# Substitutions in an antibody Fv directed at a DUF4351 protein

The target is a DUF4351 domain-containing protein from Actinomycetes.

Target sequence: MNADVLKNFEPQSNFAKTHLSKGRVAGEADALLRVLAARRIVVPDDVRGRIEGCEDLEQLGRWIDRAATAESMDDLFV

Starting Fv, numbered sequentially along each chain: VH: EVQLLESGGGLVQPGGSLRLSCAASGFTFSKKSMSWVRQAPGKGLEWVSAILRRGSYTYYADSVKGRFTISRDNSKNTLYLQMNSLRAEDTAVYYCAKELESYSAMDFWGQGTLVTVSS VL: DIQMTQSPSSLSASVGDRVTITCRASQSIKNYLNWYQQKPGKAPKLLIYAASKLESGVPSRFSGSGSGTDFTLTISSLQPEDFATYYCQQFRLYPITFGQGTKVEIK

The predicted pose of the binder on its target:
């Protein structure tokens, strides 16, 4: 999602809010995957798909927090 | 039916280069992580490299880092291994392997292609 | 890196014997362990994934157990087609590592 198109107005339309939310979700999913890669944790394809498909920013944030100290992928899921 | 077919092996001198290919069919290649695993004659299995399904992350064994490059072309259902600065200890049969969607187990392997590095 | 050590390196057994092969990880890998069978001149074949889950088409005489650092592959009644080399493999962290293999030979 190209957030630069939207930078000059308050997102009050459903279209604008949806695209900003998708951009933040994709960004947080990318951040999570980067942390896991930096820690060399093996992420099976189904878990990767679950992360990439998550639309819940609070859930992604919790997973990012856990990934900072995770020993394996199971440590993300409580 | 899953099929993996390696090609590009052969005889090469130390310091030389070789590019292996693995043609894949019978599954959605773009959704699967792939690995290269090698086996020197009479020896055990050694994992070489993995590439995640979209190609954005790659991983290497220390023995090949900086010399080997894994890549994939999802439009051609093909996995590659570019091998540079080859050494005698790189002599092995090279297998490509598909990962099981859960658990990253290598559930299907090709028949392998032989790389011989010899003066 | 996580080192995988198999024991024994080789064994001789008769058809019908119960065979156990062990695999030890240098640090905890929880249940992130797979077992493979390889016959001479052939590619490896997945037997067990996630320490104890039997791959489709693998006979029920094969079983896996363990968690943490110590794992066992068991063949309850050895068959002629089971003479092969067996490898464990961890998938907790990169780099992926295999054990050195256990060759099961005919007695």

All structures and binding effects are computed, not measured, and may be mistaken.

## Candidate 1

VL R92→K is computed to be favorable. In CDR-L3, lysine keeps the main-chain hydrogen bond with target V42 and still rests against target E71 and S72, but loses arginine's hydrogen bond to the E71 backbone. These contacts do not explain the gain. The candidate becomes the working design.

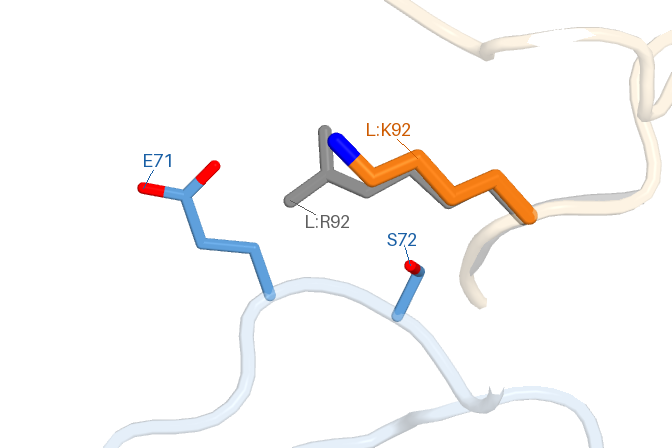
VL R92→K beside target E71 and S72, with the old side chain gray, the new one orange and target residues blue. In every panel, a dashed line is a polar contact in that particular model; a bond that most other predictions lack is treated as absent in the text.

## Candidate 2

VH Y103→F leaves predicted affinity essentially unchanged. Either ring only grazes target P44, suggesting that the hydroxyl contributes little at this CDR-H3 position. Elsewhere, VH Y59 gains contact with target A37. The substitution is not kept.

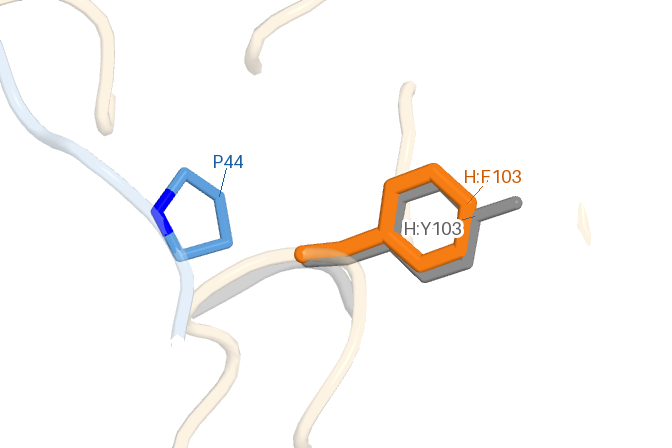
VH Y103→F beside target P44.

## Candidate 3

With VH L52→V, E101→G and S102→G plus VL P95→D, predicted affinity falls sharply. No reliable complex emerges, and the working design stands. There, VH E101 bonds through its backbone to target D45 and D46, and VH S102 hydrogen-bonds to D46. Consecutive glycines may loosen this part of CDR-H3, although the other two substitutions, at sites of marginal contact, could also contribute.

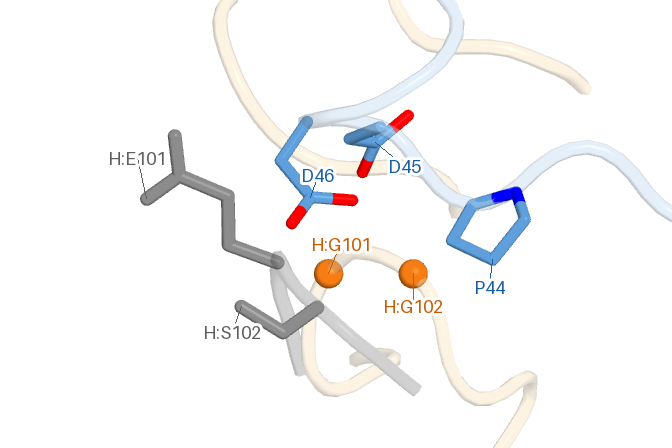
VH E101→G and S102→G overlaid on the earlier pose, near target P44, D45 and D46.

## Candidate 4

VL K92→E is computed to be strongly unfavorable and is discarded. Its binding geometry is uncertain, but the lysine it replaces lies against target E71 and S72. Reversing the charge probably introduces repulsion from E71.

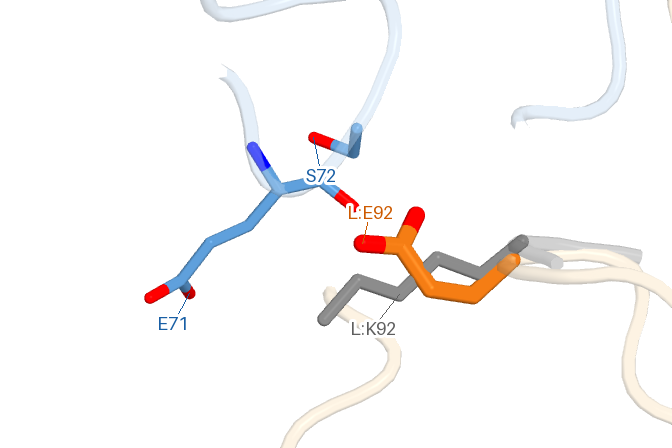
VL K92→E overlaid on the earlier pose, near target E71 and S72.

## Candidate 5

VH Y57→F is computed to be neutral and is not adopted. Both CDR-H2 rings lie against target L33, R34, A37 and R48, so this helical surface appears not to need the hydroxyl. VH Y59 again picks up contact with target A37.

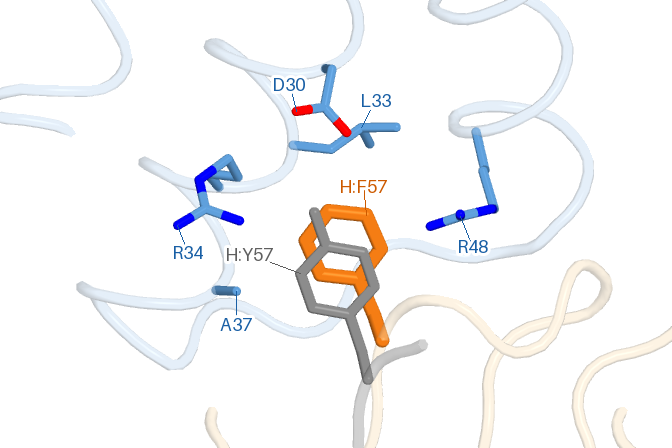
VH Y57→F among target L33, R34, A37 and R48.

## Candidate 6

When VH L52→I, R54→N, Y57→F and E101→S are combined, predicted affinity rises. In CDR-H2, VH I52 fits against target R48, which leucine only brushed. VH N54 gives up the salt bridge to target E52, and VH F57 keeps target L33, R34 and A37 but leaves R48.

In CDR-H3, VH S101 loses glutamate's packing against target D45 and D46 while preserving both backbone bonds. Removing a negative charge beside two aspartates may help, as may the closer isoleucine fit, but neither effect is isolated. All four substitutions enter the working design.

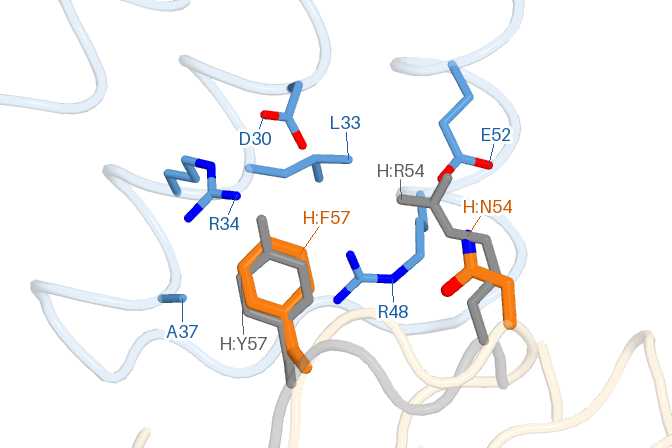
VH Y57→F and R54→N with target L33, R34, A37, R48 and E52.

## Candidate 7

VH S102→Y with VL K30→L, F91→K and P95→Y greatly lowers predicted affinity, and none is retained. The complex cannot be modelled with confidence. Leucine cannot reproduce the salt bridge from VL K30 to target D75 or its hydrogen bond to S72, and tyrosine may crowd the site where VH S102 meets target D46. VL F91 and P95 make little target contact, but replacing them could distort CDR-L3.

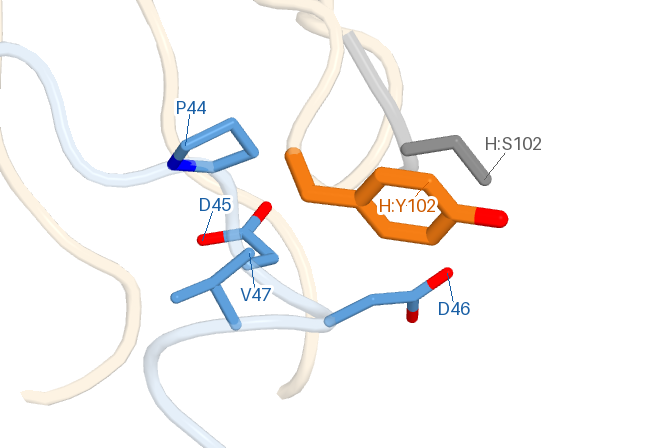
VH S102→Y overlaid on the earlier pose, near target P44 to V47.

## Candidate 8

After VH S102→T, predicted affinity holds steady. Serine's hydrogen bond to target D46 gives way to glancing contact with P44 and D46, which suggests that the bond is dispensable. The working design keeps serine.

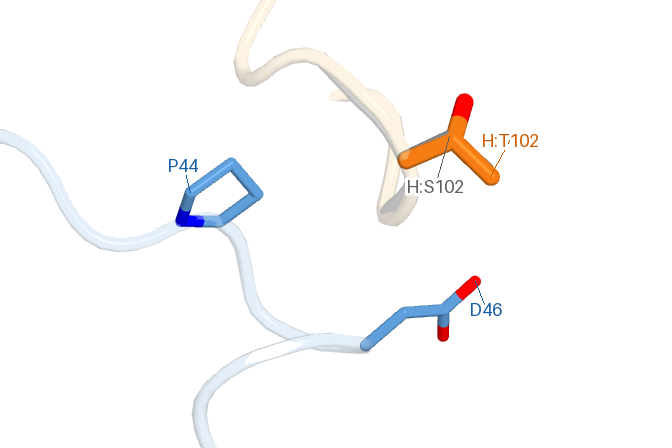
VH S102→T beside target P44 and D46.

## Candidate 9

VL Y32→H makes little computed difference and is set aside. The smaller CDR-L1 ring keeps one hydrogen bond to target D74, but loses the bond to its backbone and the packing against S72 and D74. VL K30 also loses its bond to target S72. The contacts do not explain why these losses are tolerated.

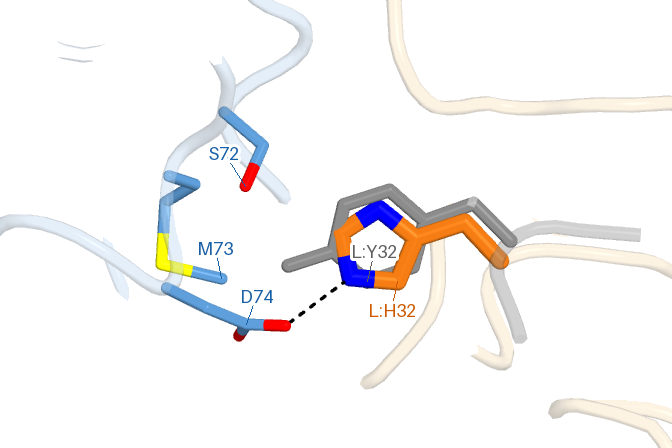
VL Y32→H beside target S72, M73 and D74.

## Candidate 10

For VL K30→R, the prediction is about level with the working design, which stays as it is. Both CDR-L1 side chains hydrogen-bond to target S72 and form a salt bridge with D75, so either cation seems to serve.

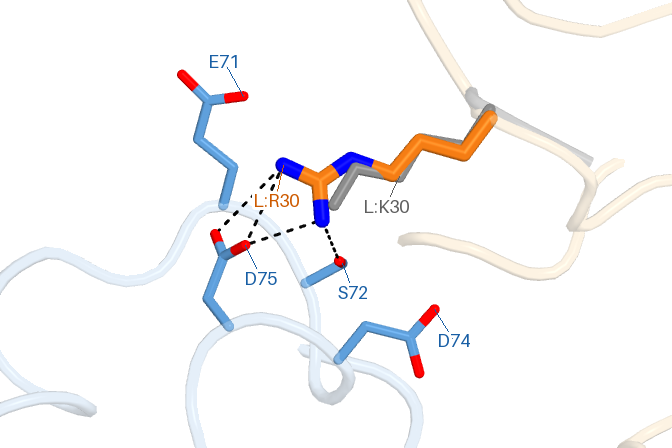
VL K30→R near target E71, S72, D74 and D75.

## Candidate 11

Together, VH L100→S and VL K30→R, Y32→H and F91→I are computed to be favorable. VL R30 now pairs with target E71 as well as D75 and still bonds to S72. VL H32 keeps only a hydrogen bond to target D74. Before and after substitution, VL position 91 merely skims target V42 and VH position 100 has no persistent target contact.

The extra salt bridge may help, but each CDR-L1 substitution is neutral alone. The gain could therefore reflect their combination, or an indirect effect of the other two on loop shape. All four are carried forward.

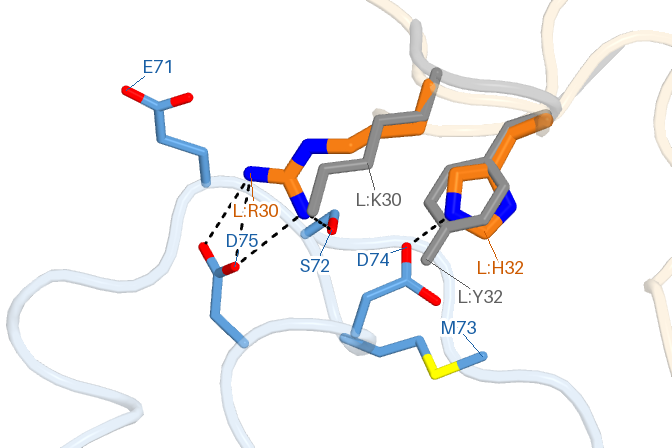
VL K30→R and Y32→H along target E71 to D75.

## Candidate 12

VH S33→A, S101→Y and Y103→F with VL I91→V produce no appreciable change in predicted affinity and are not kept. In CDR-H1, VH A33 loses the side-chain hydrogen bond to target D45 but retains the backbone one. VH Y101 preserves its main-chain bonds and adds packing against target D45 and D46, while VH R53 gains contact with target R48. The other two sites remain peripheral. Gains and losses may cancel.

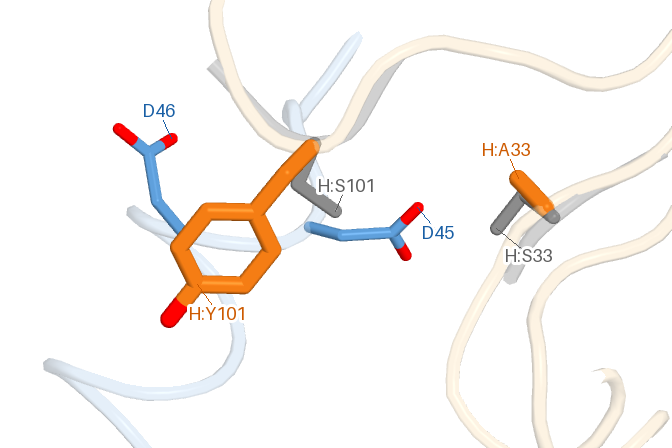
VH S101→Y and S33→A beside target D45 and D46.

## Candidate 13

With VH I52→T and R53→Y plus VL R30→G and K92→Y, predicted affinity falls. VL G30 forfeits the links to target E71, S72 and D75, and VL Y92 no longer lies against E71. VH Y53 trades a salt bridge with target E52 and a bond to the D45 backbone for packing and a hydrogen bond to E52. VH T52 still meets target R48.

Elsewhere, VL Y94 loses one bond to target R40, while VH N54 and Y59 gain contacts with target E52 and A37, respectively. Removing three positive charges that face acidic residues plausibly outweighs these additions. The working design is unchanged.

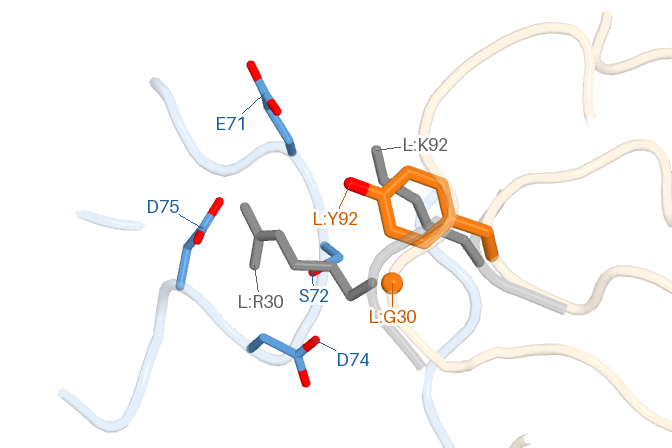
VL K92→Y and R30→G near target E71, S72, D74 and D75.

## Candidate 14

The combination of VH R53→W, F57→W and S104→M with VL R30→Y is computed to be highly unfavorable and is dropped. Replacing the two arginines removes salt bridges to target E52, E71 and D75. VH W53 makes only faint contact, although VL Y30 rests on target D74 and hydrogen-bonds to D75. VH W57 loses target L33, while VH M104 adds packing against target V42 and P44. Added bulk seems a poor exchange for charge pairing, though the individual effects are unresolved.

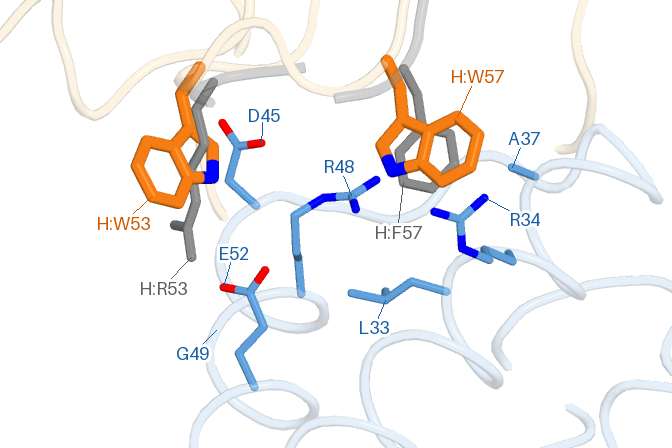
VH F57→W and R53→W with target L33, R34, A37, D45, R48 and E52.

## Candidate 15

VH N54→R, S101→N and S102→H with VL Y94→L lower predicted affinity and are not adopted. The restored VH R54 does not recover its salt bridge to target E52. VH N101 loses the backbone bond to target D45, whereas VH H102 keeps a bond to D46 and adds packing. In CDR-L3, VL L94 loses target I41 and one bond to R40. Losses on either chain could be responsible.

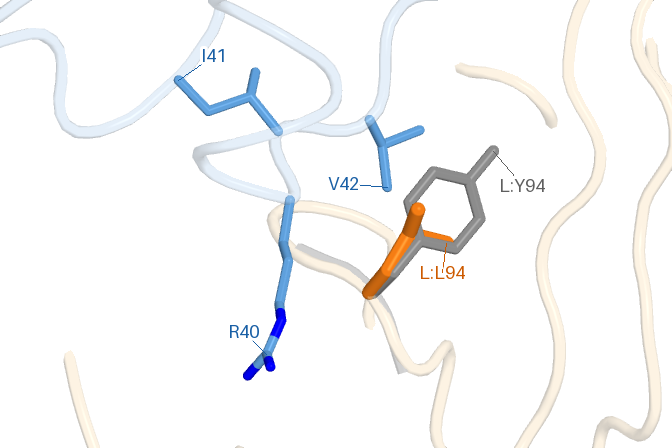
VL Y94→L beside target R40, I41 and V42.

## Candidate 16

On its own, VL Y94→L is computed to be unfavorable. Leucine keeps both backbone hydrogen bonds to target R40 and still contacts R40 and V42, but no longer I41. The broader aromatic ring probably covers this target loop better, which may also account for part of the decline in candidate 15. Tyrosine stays.

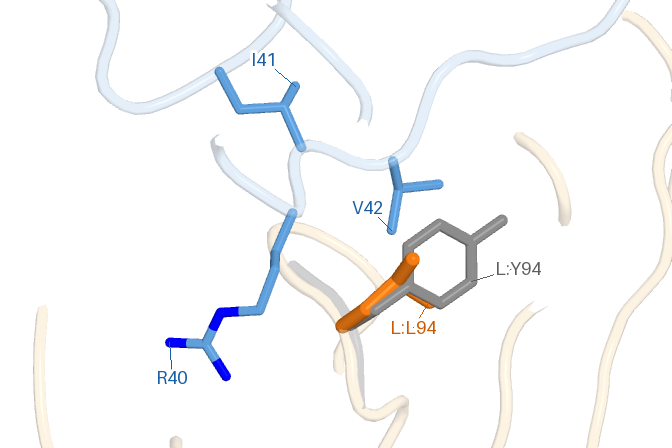
The single substitution VL Y94→L with target R40, I41 and V42.

## Candidate 17

On introducing VH S33→P, R53→L and S101→A with VL K92→P, predicted affinity falls steeply. No dependable bound structure is obtained, and the candidate is discarded. In the working design, VH S33 and VL K92 make backbone hydrogen bonds to target D45 and V42, respectively. Proline lacks an amide hydrogen and restricts the main chain, so it could disrupt both sites. VH L53 also cannot form a salt bridge with target E52.

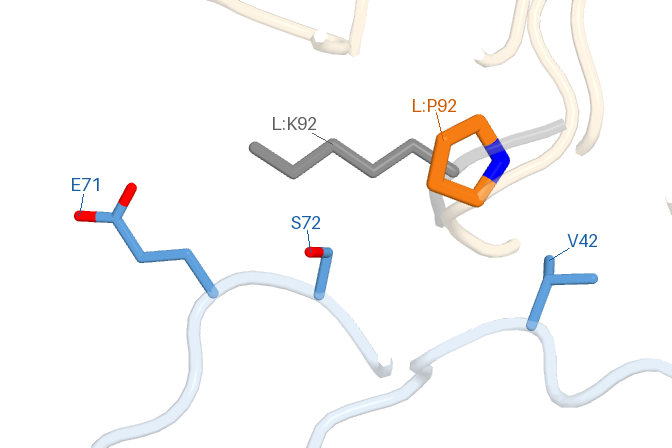
VL K92→P overlaid on the earlier pose, near target V42, E71 and S72.

## Final design and target preferences

Candidate 11 is the best design, with predicted affinity far above that of the starting Fv and a confidently modelled interface. It carries VH L52→I, R54→N, Y57→F, L100→S and E101→S, and VL K30→R, Y32→H, F91→I and R92→K.

Final sequence: VH: EVQLLESGGGLVQPGGSLRLSCAASGFTFSKKSMSWVRQAPGKGLEWVSAIIRNGSFTYYADSVKGRFTISRDNSKNTLYLQMNSLRAEDTAVYYCAKESSSYSAMDFWGQGTLVTVSS VL: DIQMTQSPSSLSASVGDRVTITCRASQSIRNHLNWYQQKPGKAPKLLIYAASKLESGVPSRFSGSGSGTDFTLTISSLQPEDFATYYCQQIKLYPITFGQGTKVEIK

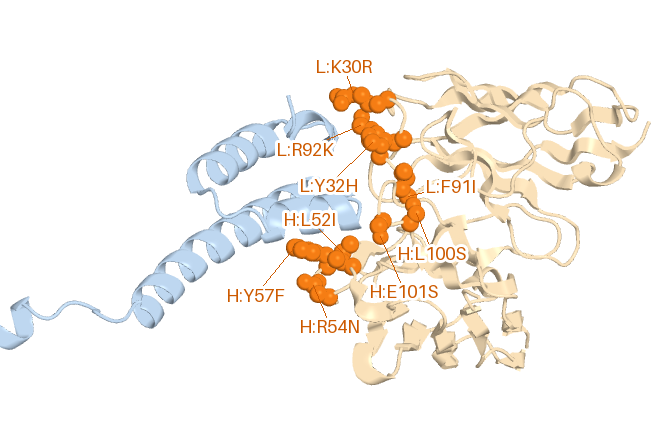
The final complex, with the target pale blue, the Fv pale orange and side chains that differ from the start as orange spheres.

The predictions favor positive side chains facing the target's acidic residues: VH R53 at E52, VL R30 at E71 and D75, and VL K92 beside E71. They favor tyrosine over leucine at VL 94, covering target R40 to V42, with VL L93 against I41. Phenylalanine or tyrosine at VH 57 suits the target helix around L33 and A37, while VH I52 supplies aliphatic packing against target R48.

The preferred models also preserve backbone hydrogen bonds from VH 33 and 101 to the target's D45–D46 segment, and from VL 92 and 94 to target V42 and R40. They accommodate an uncharged residue such as serine at VH 101, serine or threonine at VH 102, and tyrosine or histidine at VL 32. They argue strongly against glutamate at VL 92. On the evidence of combined substitutions only, they also discourage removing the salt-bridging cations at VH 53 and VL 30, or placing proline or consecutive glycines where the backbone meets the target.